Scientist: The target is a bacterial tautomerase family protein, with this sequence: MPTAAIEIRRKYSREEETALIDAVQAAMIAALKVPHCTTMIRLFVHEPHRFVGPPDKGDQYTLVSIDCFIGRSVETKRALYQAIVQNLGLCGVPADHIKVVMREAPRENWAIRGGIPASDVALEYDVNI

The starting minibinder is: VDDFDIKKIFKDNPKISKKVIKFLSKISKNDKGELIKFYLKNSKNLSKSDRIALFMLISAFLN

Folding the sequences together gives this model.
Amino acid sequence: MPTAAIEIRRKYSREEETALIDAVQAAMIAALKVPHCTTMIRLFVHEPHRFVGPPDKGDQYTLVSIDCFIGRSVETKRALYQAIVQNLGLCGVPADHIKVVMREAPRENWAIRGGIPASDVALEYDVNI
Amino acid sequence: VDDFDIKKIFKDNPKISKKVIKFLSKISKNDKGELIKFYLKNSKNLSKSDRIALFMLISAFLN
């Protein structure tokens, strides 16, 4: 059940926002080998004074926060980070303006299907890749 | 790499397959600006599944 939040401080058109969302979702599907329906992407557009990036980065600075289950290899994580950077680069975001943070937790820390721990549910994909 | 069957990956809007094939036959792999323009122009009327498929295809074309 991987999820991502995209946080930006620049106004984009509706179509450009959709491209940012699609870019990250495509990267997660490809690198994590999960079905399209198992990913959730959220986009947050901040006023610039509410999202202060590093002093040497401009208004395209972008934070991608990923929550997923424990179990992916370093090689899979490396592939995911590269896919996100490459796909967002296609959208015009400079590679040095992208920060990716991954947070891993055991399956019992997610509740799905109306409050059932994800540890009690069979997965449609392999986490240990 | 062409891991996708272009006709199979556009389930809800199969007509886009012809546009994609024609576009990719004309374009350099290094032309990121044209790729994203094509995506933005053609993604508006696609289902979410077909938009993601289109993005994955143009991303794979670059790499």

Colleague: Every structure and outcome here is a computed prediction, and no binding has been measured.

Scientist: The first trial is Phe55→Asn, in the binder's fourth helix. What happens?

Colleague: It ranks far worse than the starting design, which remains our reference. Phe55 lies against target Asp22, Ala23, Asn87, Leu90 and Cys91, whereas the asparagine variant cannot be placed reliably. A small polar side chain probably cannot cover that partly hydrophobic surface.

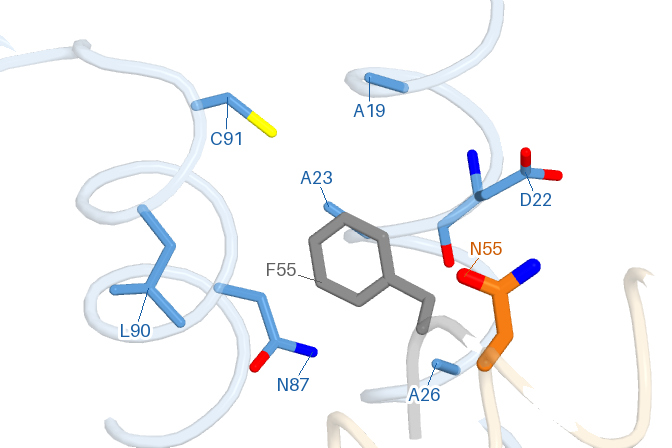
Phe55→Asn near target Asp22, Ala23, Asn87, Leu90 and Cys91, with the old side chain gray, the new one orange and target residues blue. Here and below, any dashes link polar atoms that lie close in one sampled model; the description keeps to bonds found in a majority of the models.

Scientist: What about Ser43→Gln, in the third helix?

Colleague: That ranks better and becomes the reference. Serine has no consistent partner, while glutamine rests against target Glu15 and Thr18 and hydrogen-bonds to the Glu15 backbone, so its extra length seems to bridge a gap. Binder Lys48 also gains a salt bridge to target Asp22 and a hydrogen bond to Gln25, although some packing is lost elsewhere.

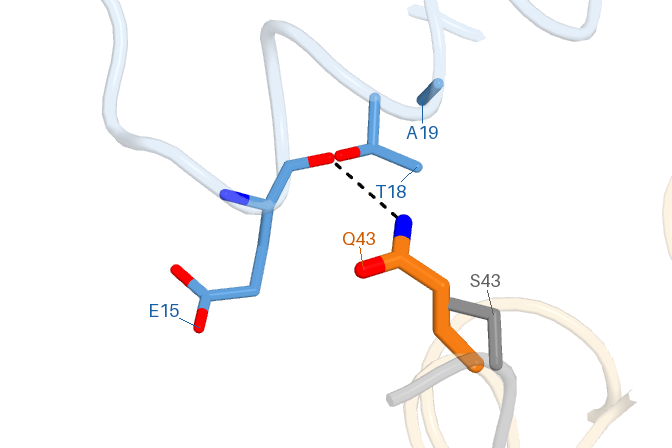
Ser43→Gln beside target Glu15, Thr18 and Ala19.

Scientist: With Gln43 in place, how does Phe55→Ser fare?

Colleague: It is predicted to be very damaging. In the reference, the ring touches target Asp22, Ala23, Ala26, Asn87 and Cys91. With serine, no dependable arrangement emerges, presumably because so much nonpolar bulk is gone.

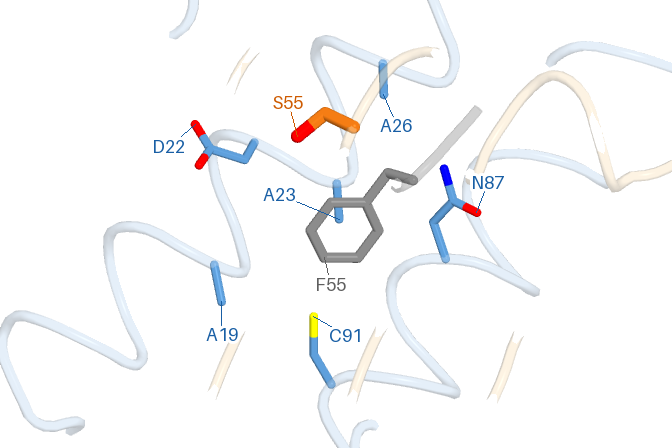
Phe55→Ser among target Asp22, Ala23, Ala26, Asn87 and Cys91.

Scientist: And Ile52→Ser, a turn earlier on that helix?

Colleague: It ranks far worse. Ile52 fits against target Asp22, Gln25, Ala26 and His36, and with serine the binder's placement becomes uncertain. Even polar residues offer carbon atoms to pack against, and serine is probably too small to use them.

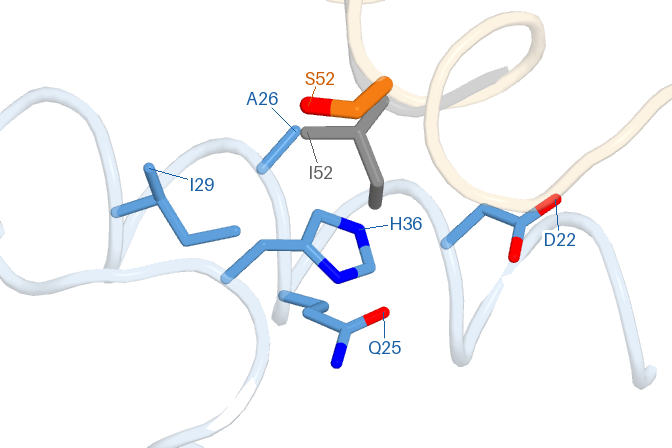
Ile52→Ser near target Asp22, Gln25, Ala26 and His36.

Scientist: What does Leu62→Met do, near the binder's C-terminus?

Colleague: It is predicted to be tolerated, ranking about the same, so the reference keeps leucine. Both side chains lean on target Gln86, and methionine appears to add nothing.

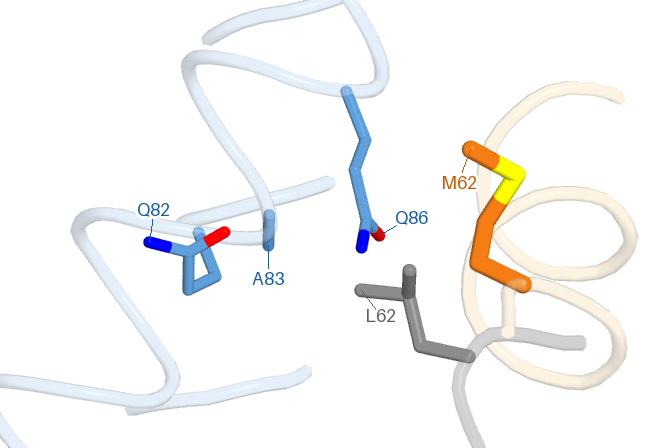
Leu62→Met beside target Gln82, Ala83 and Gln86.

Scientist: How about Ile58→Met, also in the fourth helix?

Colleague: This ranks far better, and Met58 joins Gln43 in the reference. Both isoleucine and methionine touch target Leu90, but the surroundings change. Binder Leu35 now reaches that leucine too, binder Ile36 regains target Cys91, and binder Arg51 regains target Thr18. The flexible, unbranched methionine may let the third and fourth helices settle more snugly.

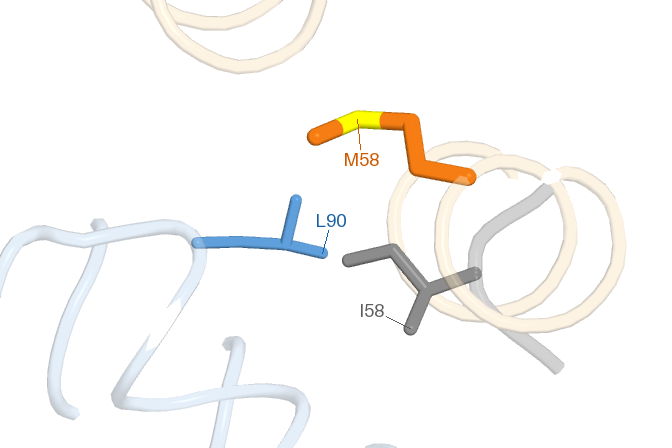
Ile58→Met beside target Leu90, with the old binder superimposed on the new pose.

Scientist: What comes of Asp2→Ser, in the N-terminal loop?

Colleague: The substitution is predicted to be very harmful, though neither residue holds on to the target. Binder Leu35, Ile36 and Met56 lose target Leu90, Cys91 and Ala26, respectively, while binder Asn13 and Lys48 pick up target His36 and Gln25. The contacts don't explain how position 2 causes this.

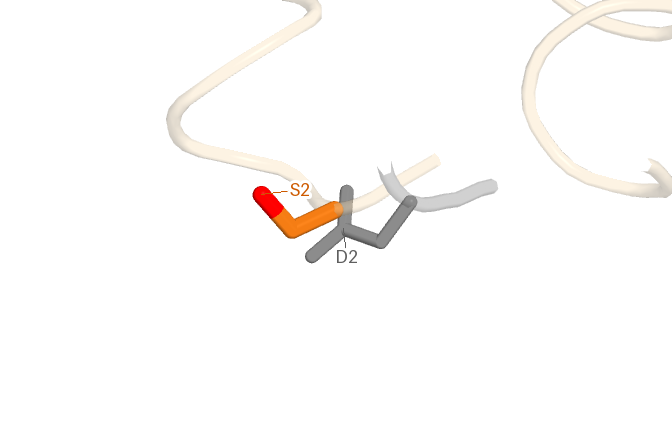
Asp2→Ser, with no target residue close enough to draw.

Scientist: And Ser49→Glu, early in the fourth helix?

Colleague: It ranks far worse than the reference. Either residue only grazes target His36, so there is no clear local cause. Farther off, binder Lys32 and Leu35 lose target Leu90, and binder Ile36 loses target Cys91, which may matter more.

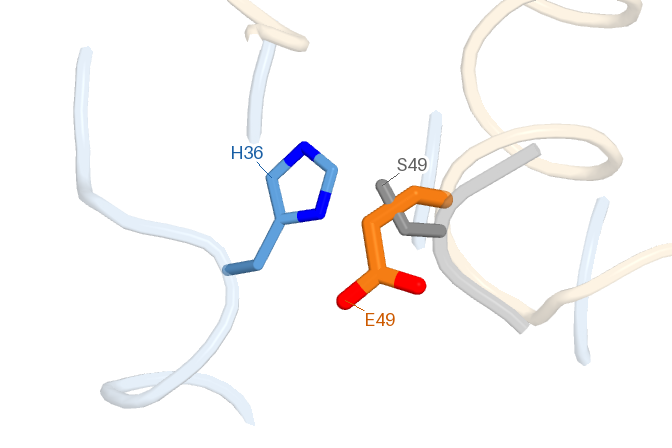
Ser49→Glu next to target His36.

Scientist: Back in the third helix, what does Leu40→Ser give?

Colleague: A design that ranks far worse. Leucine lies along target Glu15, and serine, probably too short, makes no lasting contact. Binder Ile36 and Arg51 also come away from target Cys91 and Thr18, and new packing by the fourth helix apparently doesn't compensate.

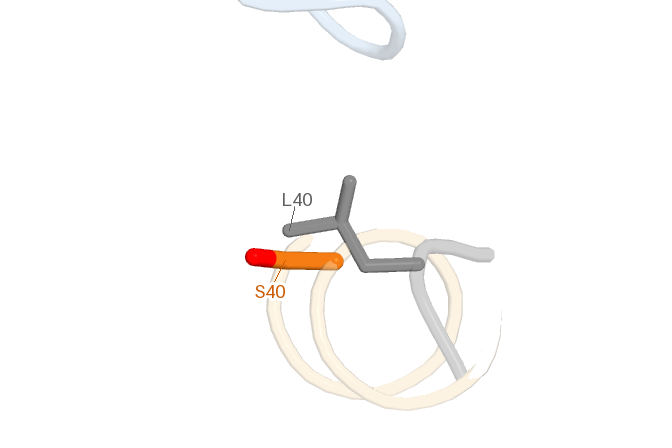
Leu40→Ser, with the old binder overlaid on the new pose and no target residue near enough to show.

Scientist: What about Asp12→Tyr, in the loop before the second helix?

Colleague: It is predicted to be highly damaging. Unlike aspartate, tyrosine does engage the target, at Ile29, Lys33 and Val34. However, binder Lys32, Leu35 and Ile36 all lose target Leu90, suggesting that the new patch comes at the expense of a more valuable one.

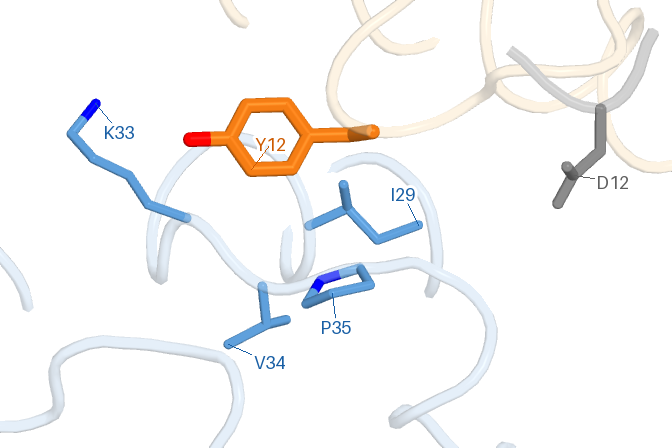
Asp12→Tyr near target Ile29, Lys33 and Val34, with the old binder overlaid on the new pose.

Scientist: How does Pro14→Ile do, in the second helix itself?

Colleague: That variant is predicted to bind far worse. Proline has no regular target partner, and isoleucine merely brushes target Ile29, while the same third-helix residues let go of target Leu90. Proline might help shape the start of its helix, but the contacts can't establish that.

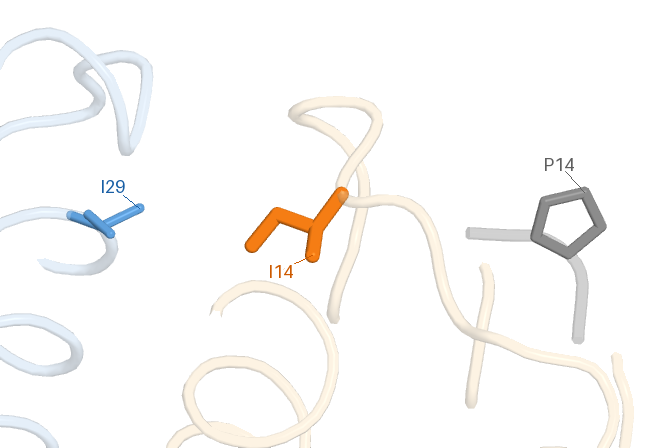
Pro14→Ile near target Ile29, with the old binder superimposed on the new pose.

Scientist: And Phe55→Pro?

Colleague: It ranks far worse. The reference's ring spans target Ala19, Asp22, Ala23, Asn87, Leu90 and Cys91, while the proline variant has no trustworthy docked position. Proline removes the aromatic surface and, lacking a backbone amide hydrogen, may also distort the helix.

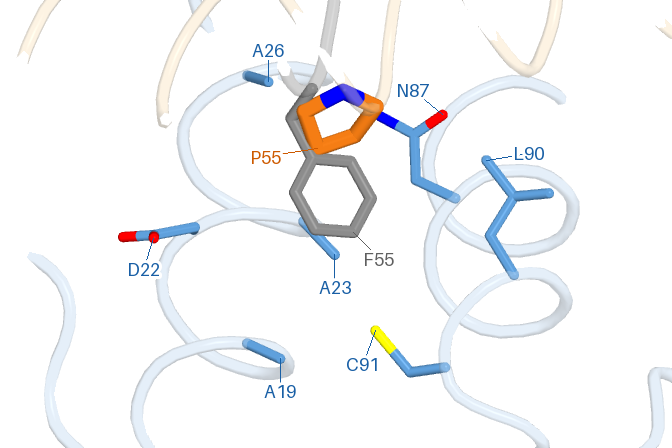
Phe55→Pro among target Ala19, Asp22, Ala23, Asn87, Leu90 and Cys91.

Scientist: What happens with Phe10→Asp, in the loop after the first helix?

Colleague: It is predicted to be very harmful. Neither residue sits steadily on the target, yet binder Leu35, Lys44 and Arg51 lose their packing on target Leu90, Glu15 and Thr18, despite gains elsewhere. Replacing an aromatic ring with a charge could disturb the binder's own fold.

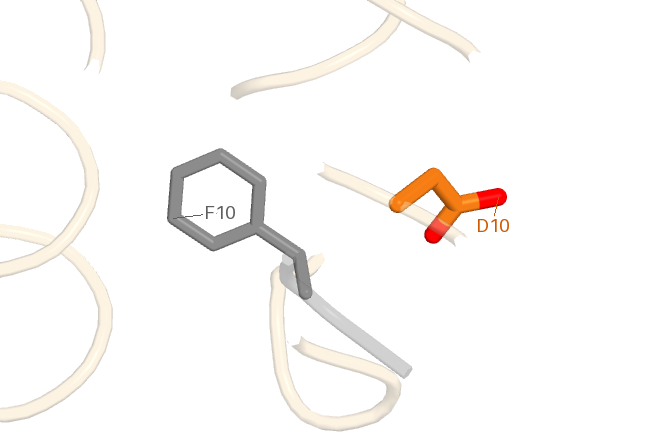
Phe10→Asp, with the old binder laid over the new pose and no target residue within drawing range.

Scientist: And Lys8→Ile, within the first helix?

Colleague: This too ranks far worse, with no direct explanation, since neither side chain consistently meets the target. Binder Leu62 gains target Gln86, but binder Lys32, Leu35 and Ile36 again part from target Leu90.

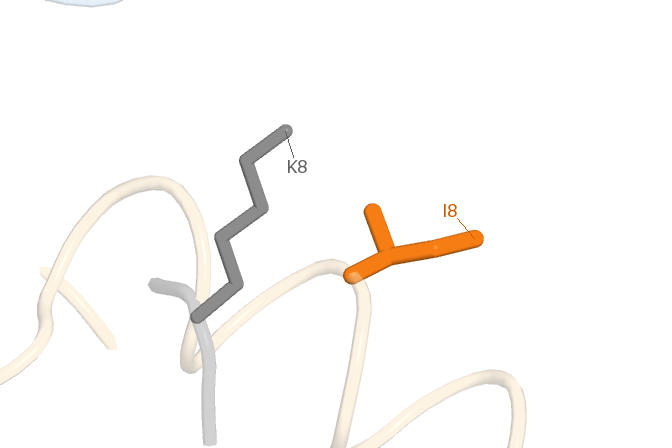
Lys8→Ile, with the old binder overlaid on the new pose and no target residue close enough to appear.

Scientist: How does Phe55→Met compare with the reference?

Colleague: It is predicted to bind far worse. Methionine keeps target Asp22 and Ala23 and adds Ala26, but gives up Ala19, Asn87, Leu90 and Cys91. The binder's third helix also loses target Leu90. Hydrophobicity alone seems insufficient, and the broad ring is probably what bridges the two helical stretches of the target.

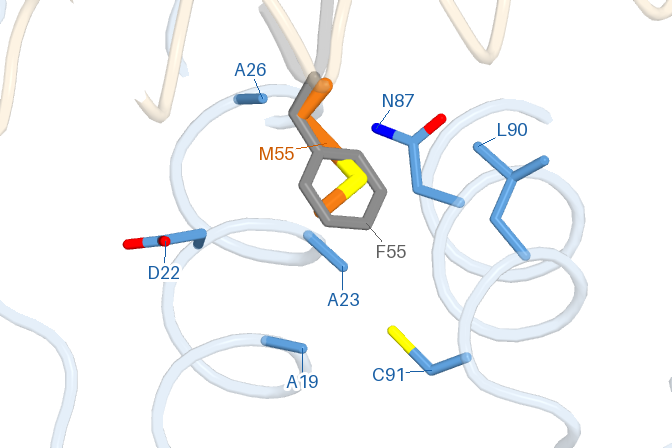
Phe55→Met with target Ala19, Asp22, Ala23, Ala26, Asn87, Leu90 and Cys91.

Scientist: What about Ile36→Leu, in the third helix?

Colleague: The swap is predicted to be very damaging. Isoleucine nestles against target Leu90 and Cys91, whereas leucine only skims Leu90, and binder Lys32 and Leu35 lose that residue too. The two side chains are the same size, so the position of the branch probably matters.

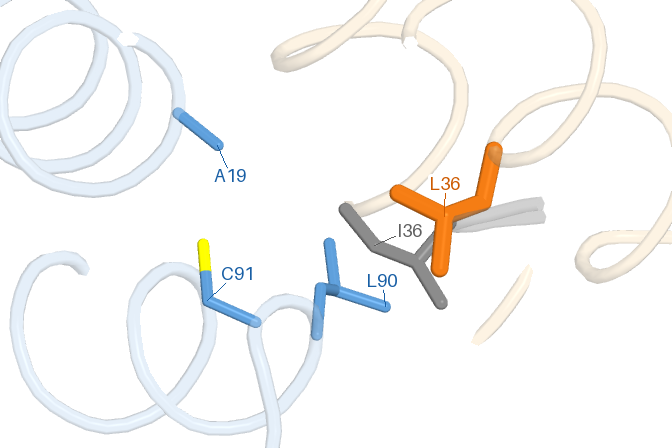
Ile36→Leu near target Ala19, Leu90 and Cys91.

Scientist: Which design is best overall?

Colleague: The one carrying Ser43→Gln/Ile58→Met. It ranks far better than the start, and its interface is predicted with confidence. Its sequence is: VDDFDIKKIFKDNPKISKKVIKFLSKISKNDKGELIKFYLKNQKNLSKSDRIALFMLMSAFLN

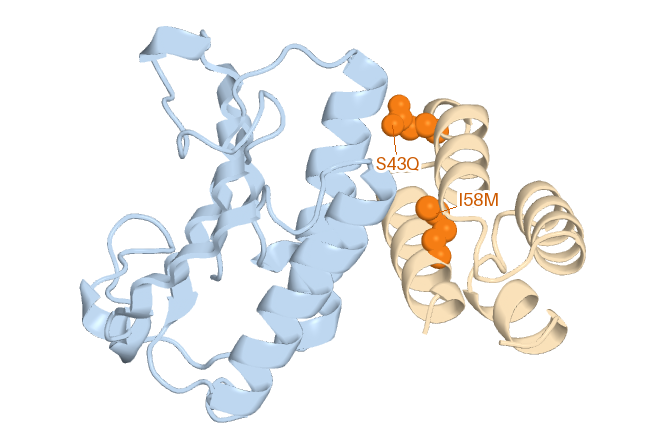
The whole final complex, with the target pale blue, the binder pale orange and the Ser43→Gln/Ile58→Met side chains as orange spheres.

Scientist: So what does this target want from a binder?

Colleague: The predictions favor a well-fitted hydrophobic cluster around target Leu90 and Cys91. On the binder, that means an aromatic ring at 55, a beta-branched isoleucine at 36 and a flexible methionine at 58, supported by Lys32, Leu35 and either leucine or methionine at 62. Nonpolar bulk is also favored at binder position 52, against target Ala26 and its neighbors, and at 40, against target Glu15.

Around these, they favor polar side chains that reach their partners, notably binder Gln43 at the backbone of target Glu15. The modelled interface also pairs binder Lys44 with target Glu15, binder Tyr39 and Arg51 with target Asp22, and binder Ser59 with target Gln86 and Asn87, though no trial tests those directly.

The predictions argue against shrinking binder residues 40, 52 or 55, placing glutamate at 49, or gaining peripheral contacts while losing those around target Leu90. They also caution against treating binder positions 2, 8, 10, 12 and 14 as free to change just because they lie off the interface.